# Fitting a minibinder to a bacterial four helix bundle protein

The site on this bacterial four helix bundle protein posed a problem of mixed chemistry. Lysines and arginines lay among glutamates and hydrophobic side chains, spread over helices and loops. A partner for such a surface has to cover greasy groups while compensating the charges and backbone atoms that it cuts off from water.

Target sequence: MSERINSFRDLKVYAEACCLDLEVFRLSKAFPKEELYSLTDQVRRSSRSIGANLAEAWAKRRYPAHFVSKLTDSDGELQETRHWLGRAQAYGYLTPGQMTALEKQCDQIGGKLGRMIQNPEGFV

Starting binder, 68 residues: MDELIRRLFAEHFDPTDSQLAHFRRRLARARERNGGKPLDTEAALRKVVLQFLVALSLIDPEDAEAAQ

The two are predicted to dock like this:
């Protein structure tokens, strides 16, 4: 069933961003405690920021340059999230299977962000 | 024609004039690829509307397939 798009909460990419940050939260509970205020804190912050920047982009969509700027901020947080996840894998905190699943989630979000950035006038 | 297009969009959201202008540019390109022949049946227009929504990442391809 197709739903009407009335809010940033109705965006597929927003739901995907929330799923990613929840998975990061869930998996990072098992990260070593010495990372709590470093890598764990950083990856939780960056993953949660993806959705936050999407909400801001939606609010500013009447102004295409502002819309693209906030979507680009969201994409930047996505890339930072990929970076921290890569370090987590390198340090042995994530299995290769977990990393593969997380990268697939990141790819889905990145693809949608890219299409939205390329089509800002479609959201005005 | 414009009334039909608005009704097809209304299944998803109420389109702004800017969004309709953007859609019409995509429709014109689709018509060019269709040998210049109009895509003016409801079924043809629905397909183009759904493809437009997929291109904007507002729906997934599987959602577009299910809606046809």
């Amino acid at each position: 069933m197709s739903e009407r798009i009335n809010s940033f909460r109705d965006l597929k990419v927003y739901a995907e961003a929330c799923c990613l940050d929840l998975e990061v939260f869930r998996l990072s509970k098992a990260f070593p405690k010495e990372e709590l205020y470093s890598l764990t804190d950083q990856v939780r912050r960056s993953s949660r920021s993806i959705g936050a920047n999407l909400a801001e982009a939606w609010a500013k969509r009447r102004y295409p340059a502002h819309f693209v700027s906030k979507l680009t901020d969201s994409d930047g947080e996505l890339q930072e999230t990929r970076h921290w996840l890569g370090r987590a894998q390198a340090y042995g905190y994530l299995t290769p299977g977990q990393m593969t699943a997380l990268e697939k989630q990141c790819d889905q979000i990145g693809g949608k962000l890219g299409r939205m950035i390329q089509n800002p006038e479609g959201f005005v | 024609m414009d009334e039909l297009i608005r009704r097809l969009f209304a299944e998803h959201f109420d389109p702004t004039d800017s969004q309709l202008a953007h859609f019409r540019r995509r429709l014109a390109r689709a018509r060019e690829r269709n040998g210049g022949k109009p895509l003016d049946t409801e079924a043809a227009l629905r397909k183009v509307v759904l493809q437009f929504l997929v291109a904007l990442s507002l729906i997934d391809p599987e959602d577009a397939e299910a809606a046809q």

All structures and binding outcomes described here were computed, not measured. Each trial mutated the running best, initially the starting binder, and was compared with it; mutations were carried forward only where stated. Residues belong to the binder unless identified as the target's.

Trial 1. A10W, in helix 1, underperformed in silico. Ala10 had hydrogen-bonded through its backbone to target Arg4, whereas the variant could not be placed on the target with confidence. Tryptophan offers the same backbone groups, so its bulky ring may have obstructed their approach.

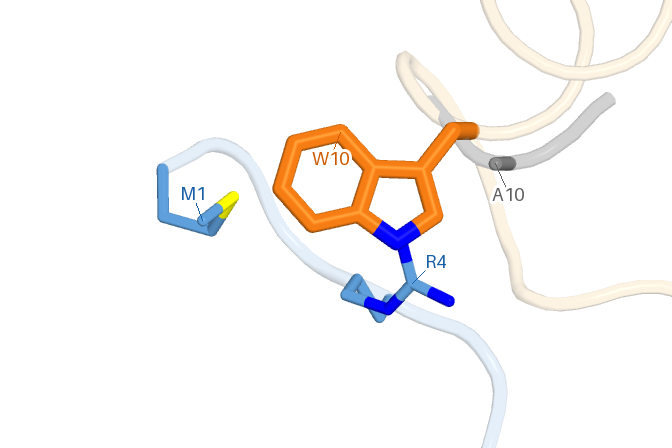
A10W near target Met1 and Arg4, with the old side chain gray, the new one orange and target residues blue. The close-ups each come from a single predicted structure, whose polar contacts are dashed; the text goes by what most predictions agree on, which may be fewer bonds.

Trial 2. With A55L in helix 3 and I59Q in the following loop, predicted affinity fell. Ala55 had only grazed target Arg115 and Asn119, and Ile59 target Lys12. The variant had no reliable binding geometry, and these faint contacts did not explain why.

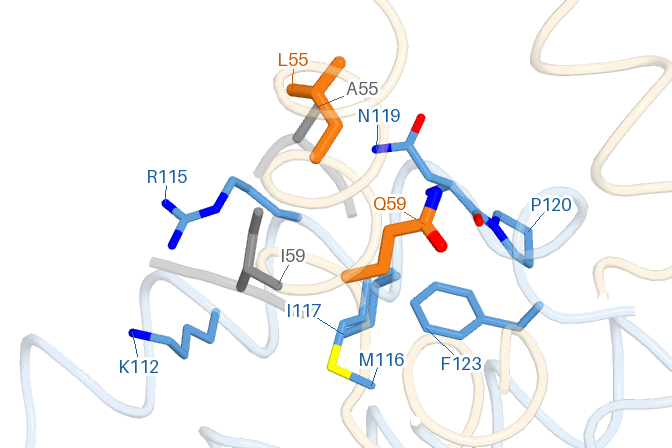
A55L and I59Q overlaid on the earlier complex, near target Lys112, Arg115, Met116 and Asn119.

Trial 3. H12E with I59Y ranked worse. His12, in helix 1, had shared a backbone-to-backbone hydrogen bond with target Ile5, and no dependable complex emerged after the change. A glutamate near target Glu3 might have been repelled, but the larger ring at position 59 could also have mattered.

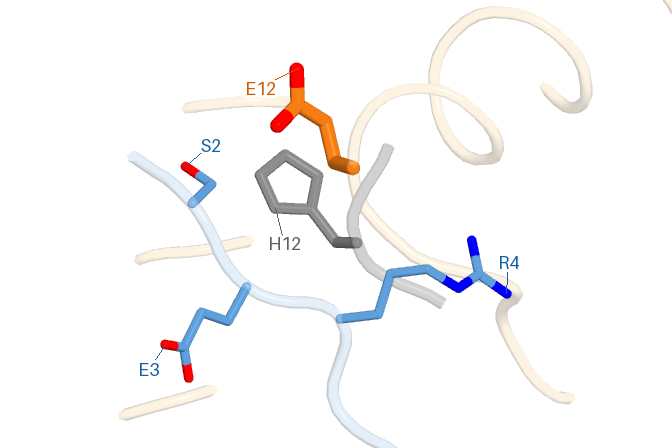
H12E overlaid on the earlier complex, beside target Ser2, Glu3 and Arg4.

Trial 4. L58D was predicted to bind worse. Leu58, in the loop after helix 3, had rested against target Phe123; with aspartate, the binder's placement became uncertain. Burying a carboxylate against a hydrophobic ring costs it its hydration, a likely reason for the decline.

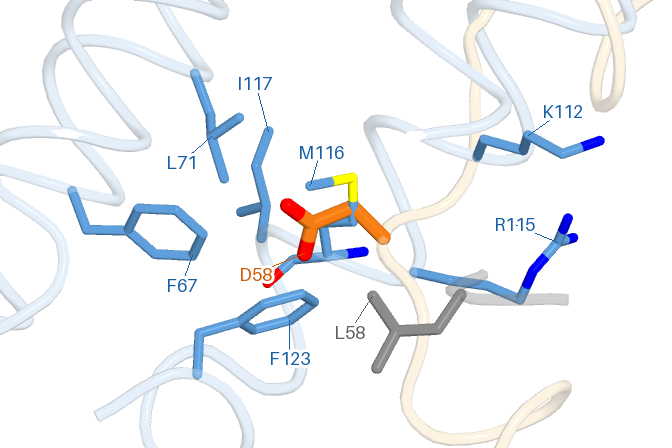
L58D superimposed on the earlier complex, with target Phe67, Leu71, Met116 and Phe123.

Trial 5. L56S and D63I made the design less likely to bind, by the model. Leu56, in helix 3, had covered target Asn119, Gly122 and Phe123, while Asp63, in helix 4, had formed a salt bridge with target Lys12. No convincing interface remained. Losing either the hydrophobic bulk or the charge could have been responsible.

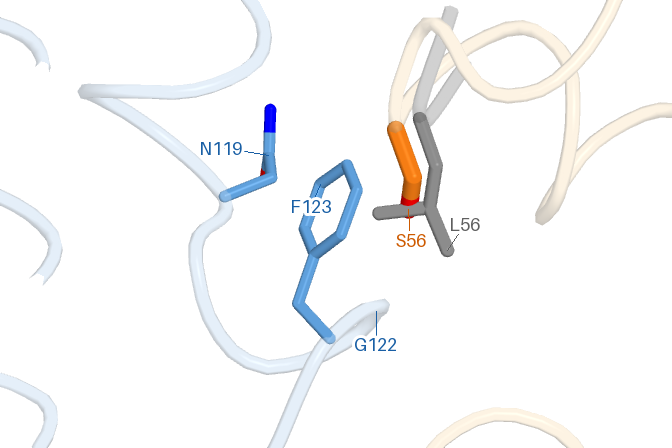
L56S beside target Asn119, Gly122 and Phe123.

Trial 6. The pair H12Y and F13G underperformed in silico. His12 had supplied the backbone bond to target Ile5, and Phe13, in the adjoining loop, had brushed target Arg4 and Ile5. The variant's contacts could not be assigned reliably. Glycine may have loosened the loop, although the trial did not separate the mutations.

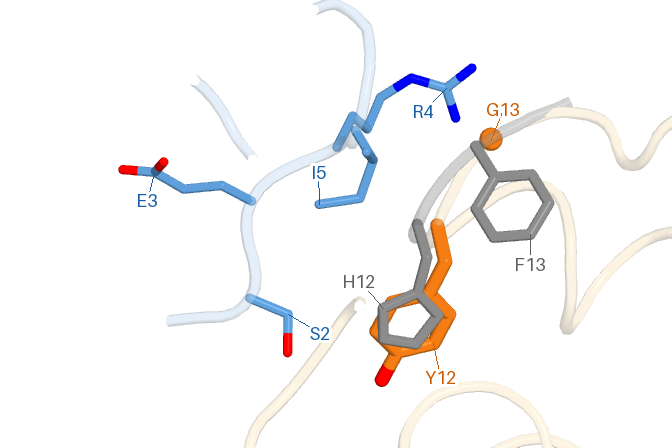
H12Y and F13G overlaid on the earlier complex, along target Ser2, Glu3, Arg4 and Ile5.

Trial 7. Combining S57W with L58I lowered predicted affinity. Loop residue Ser57 had nestled against target Lys112, hydrogen-bonding to its backbone and to target Arg115. The variant lacked a trustworthy placement. Tryptophan plausibly overfilled the space used by a small hydroxyl, while isoleucine's different branching may have disturbed the fit of position 58 against target Phe123.

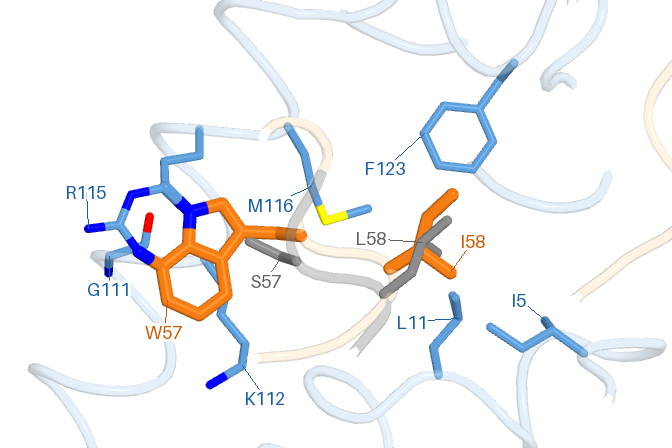
S57W and L58I among target Ile5, Lys112, Arg115, Met116 and Phe123.

Trial 8. D14Y together with D60A ranked worse. Both loop aspartates had made salt bridges, Asp14 with target Arg4 and Asp60 with target Lys12 and Lys112. Without them, the model found no credible arrangement. Any relief of repulsion between Asp60 and target Glu16 was apparently too small to offset the combined losses.

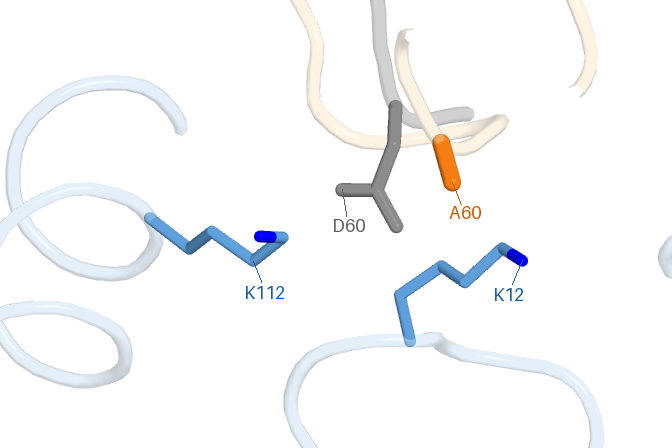
D60A superimposed on the earlier complex, with target Lys12 and Lys112.

Trial 9. A10G and A55G left predicted affinity about the same. Position 10 lost its backbone bond to target Arg4 and merely skimmed target Ser2, while Gly55 and Val54 gained backbone bonds to target Asn119 and Arg115, respectively. Asp14 settled against target Arg4, but Thr16 and Gln19 lost their packing against target Val124. Gains and losses seemed to cancel.

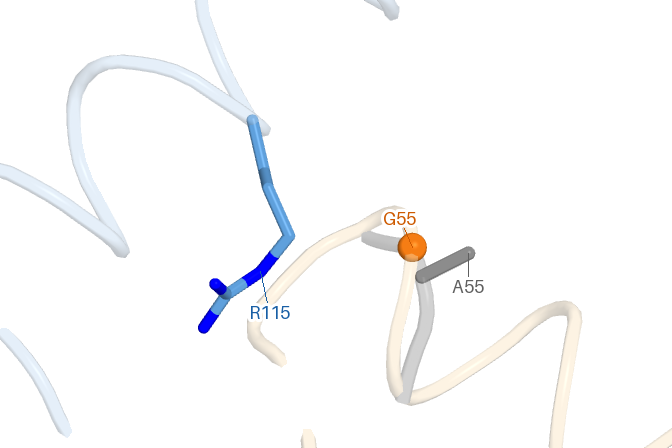
A55G next to target Arg115.

Trial 10. With R6K and H22A, predicted affinity rose, and this variant became the running best. Position 6, in helix 1, made no lasting target contact in either form. In helix 2, His22 had leaned on target Gly122, whereas Ala22 met target Glu121. Val54 and Ala55 gained backbone bonds to target Arg115 and Asn119, although the links from Ala10, His12 and Asp14 to target Arg4 and Ile5 disappeared. The smaller side chain may have seated helix 2 more comfortably, but neither mutation was tested alone.

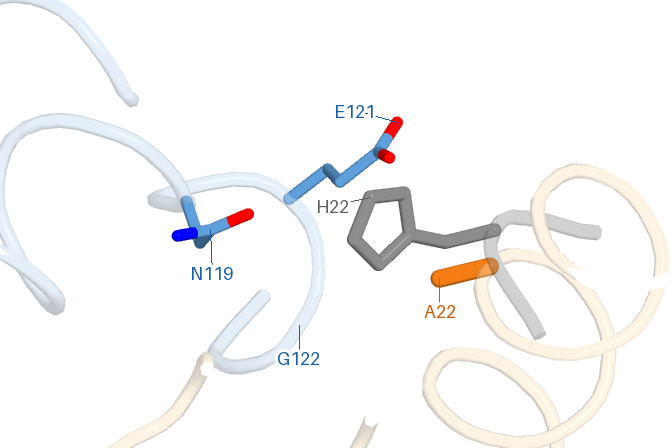
H22A facing target Asn119, Glu121 and Gly122.

Trial 11. F13G with S57G was predicted to bind far worse. Phe13 had scarcely reached target Glu3, but Ser57 had lain against target Lys112 and Met116 and hydrogen-bonded to target Lys112 and Arg115. The new complex was poorly defined. Removal of the hydroxyl, added flexibility in two loops, or both could account for this.

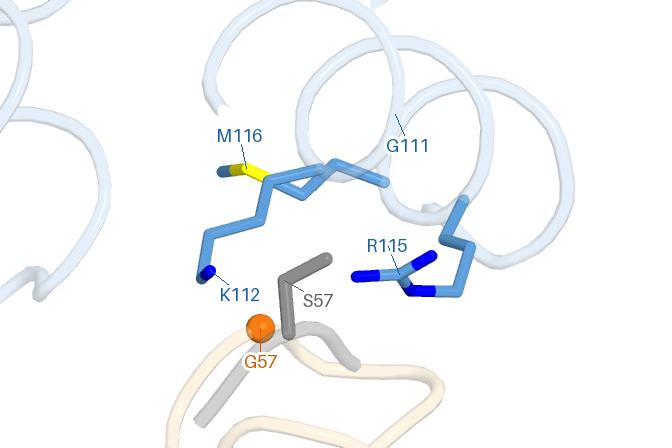
S57G with target Gly111, Lys112, Arg115 and Met116.

Trial 12. L56N sent predicted affinity down sharply. Leu56 had fitted against target Gly122 and Phe123, and the asparagine variant had no reliable interface. Because asparagine is similar in size but polar, the result suggested a need for hydrophobic surface here, consistent with the earlier variant containing L56S.

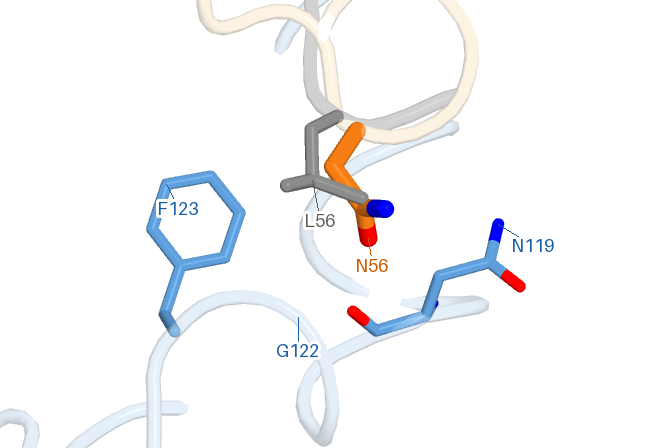
L56N alongside target Asn119, Gly122 and Phe123.

Trial 13. F13H and A55V ranked about level with the running best. His13 gave up a marginal contact with target Glu3, and position 55 exchanged its backbone bond to target Asn119 for packing against that residue. Ser57 traded its bond to the backbone of target Lys112 for bonds to target Lys12 and Val13, while Gln19 and Val54 lost hydrogen bonds. Phenylalanine itself appeared dispensable at position 13 in this combination.

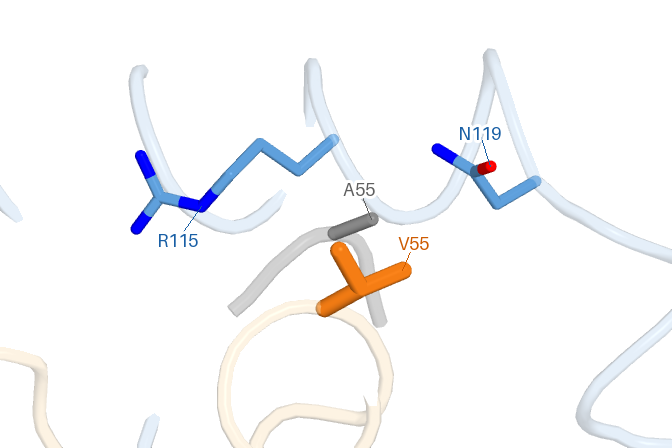
A55V near target Arg115 and Asn119.

Trial 14. F13K plus S57Y underperformed by a wide margin in silico. Phe13 had been peripheral, whereas Ser57 had been tucked against target Lys112, Arg115 and Met116. The variant could not be positioned with any certainty. Tyrosine keeps a hydroxyl but holds it much farther out, probably too far to replace serine's; the new lysine may also have contributed.

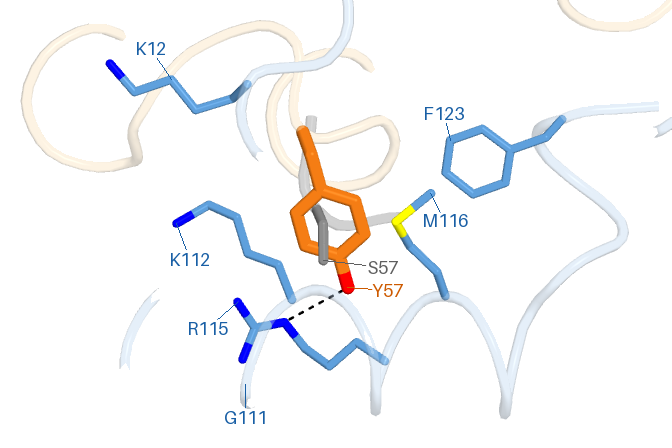
S57Y among target Lys12, Lys112, Arg115, Met116 and Phe123.

Trial 15. V48Q ranked far better and became the running best. Neither valine nor glutamine at this helix 3 position touched the target consistently. Elsewhere, Ala10 and His12 regained their backbone bonds to target Arg4 and Ile5, and Asp14 its salt bridge with target Arg4, while Val54 and Ala55 lost their backbone bonds. The effect was presumably indirect, perhaps through the arrangement of the binder's helices, but the contacts did not reveal how.

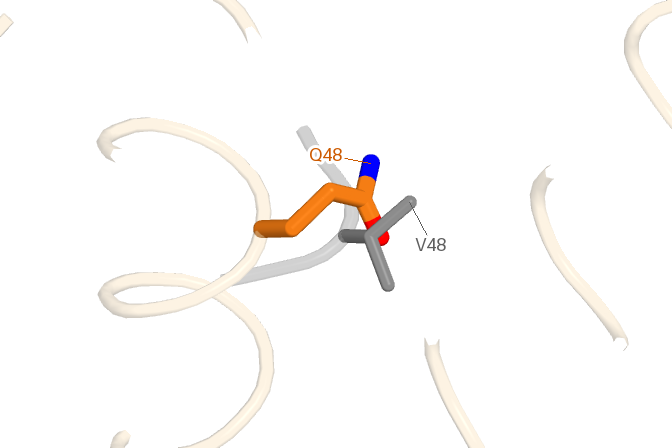
V48Q, with no target residue close enough to be drawn.

Trial 16. E11N and S57D made binding far less likely, by the model. Position 11, in helix 1, lost its light contact with target Glu3 and Arg4. Asp57 formed a salt bridge with target Lys112, but in place of serine's hydrogen bonds it engaged the backbone of target Lys12 and Val13. The binder shifted, pairing Arg25 with target Glu121 and breaking the backbone bonds of Ala10 and His12. The new charge pairs apparently did not repay the displacement.

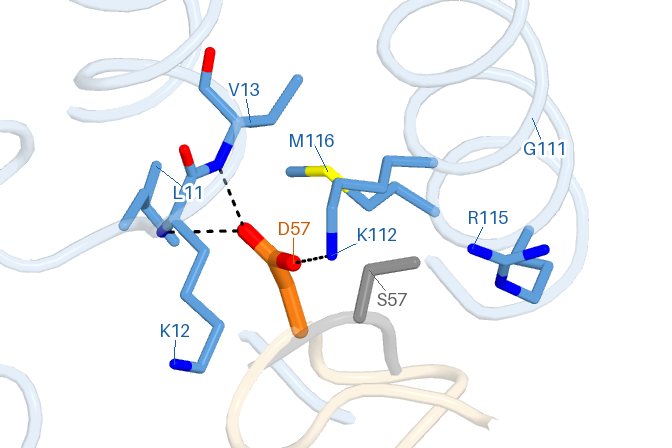
S57D with target Lys12, Val13, Lys112 and Arg115.

Trial 17. For R25S with S57D, predicted affinity fell steeply. Arg25, in helix 2, had just reached target Glu121, and Ser25 made no persistent contact. Asp57 again engaged target Lys12, Val13 and Lys112, and the binder again moved, losing the same backbone bonds. A similar result with two different partners pointed to S57D as the probable cause, although it was never tested alone.

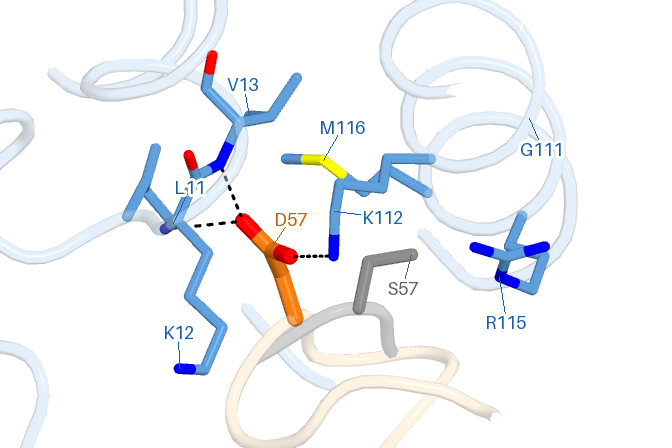
S57D amid target Lys12, Val13, Lys112, Arg115 and Met116.

Trial 18. I59W was predicted to bind far worse. Ile59 had made only glancing contact with target Lys12; Trp59 instead lay against target Ser2. Val54 and Ala55 recovered their backbone bonds, but the salt bridge from Asp63 to target Lys12 broke. The large ring may have disrupted the surroundings of that lysine, at a cost greater than its added contact could offset.

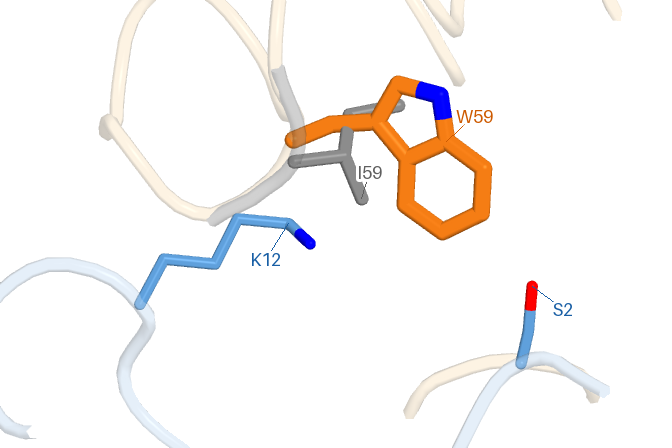
I59W near target Ser2 and Lys12.

Trial 19. H12Y with A55V outperformed the running best in silico and replaced it. Tyr12 kept the backbone bond to target Ile5, and Val55, like alanine, only brushed target Arg115 and Asn119. These unchanged contacts did not explain the gain. Each mutation had appeared earlier in a pair that brought no improvement, which illustrates why a pair's outcome cannot be assigned to each member.

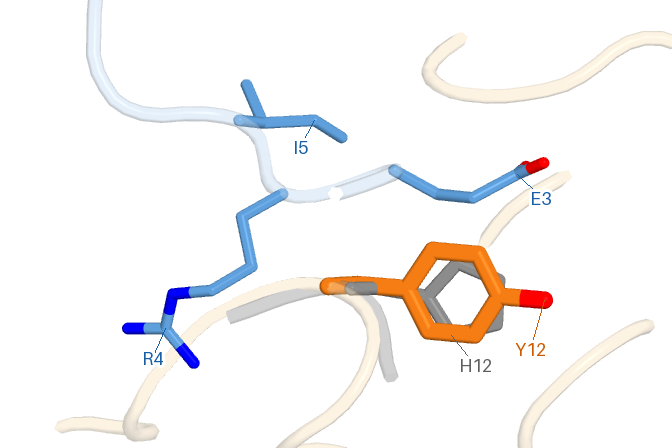
H12Y beside target Glu3, Arg4 and Ile5.

The overall best design came from trial 19 and carried R6K, H12Y, H22A, V48Q and A55V. It ranked far better than the starting binder, and its interface was predicted with confidence.

Final sequence: MDELIKRLFAEYFDPTDSQLAAFRRRLARARERNGGKPLDTEAALRKQVLQFLVVLSLIDPEDAEAAQ

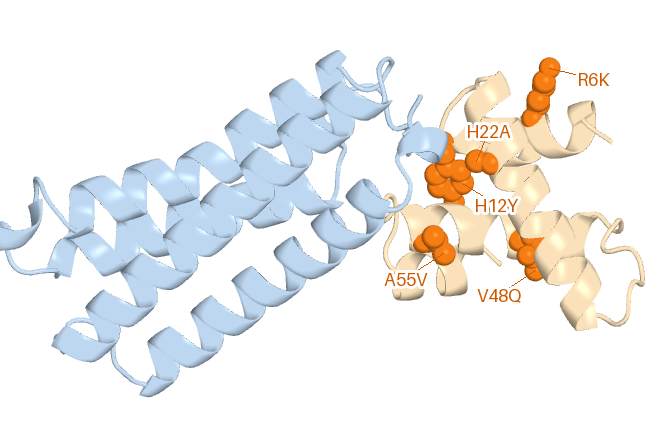
The whole final complex, with the target pale blue, the binder pale orange and the side chains that differ from the start as orange spheres.

The predictions favored a binder built around positions 56 to 58, with a small hydrogen-bonding residue between two hydrophobic ones. In the final complex, Leu56 covered target Asn119, Gly122 and Phe123, Ser57 sat against target Lys112 and bonded to target Arg115, and Leu58 met target Ile5 and Phe123. Around them, Asp14, Asp60 and Asp63 paired with target Arg4, Lys112 and Lys12, respectively, although these acids were only ever replaced in double mutants.

The favored design also made use of the target's backbone. Tyr12 bonded to target Ile5, near the bond from Ala10's backbone to target Arg4, while the polar Thr16, Ser18 and Gln19 bonded to the backbone of target Val124, Glu121 and Gly122. Glutamine was strongly preferred to valine at position 48, despite making no steady contact. Support for Lys6, Tyr12, Ala22 and Val55 came only from pairs.

By these predictions, the changes to avoid were polar replacements for Leu56 or Leu58 and tryptophan at position 10 or 59. On the less direct evidence of double mutants, the model also favored keeping the three aspartates, and keeping serine at position 57 over glycine, aspartate or a large aromatic residue.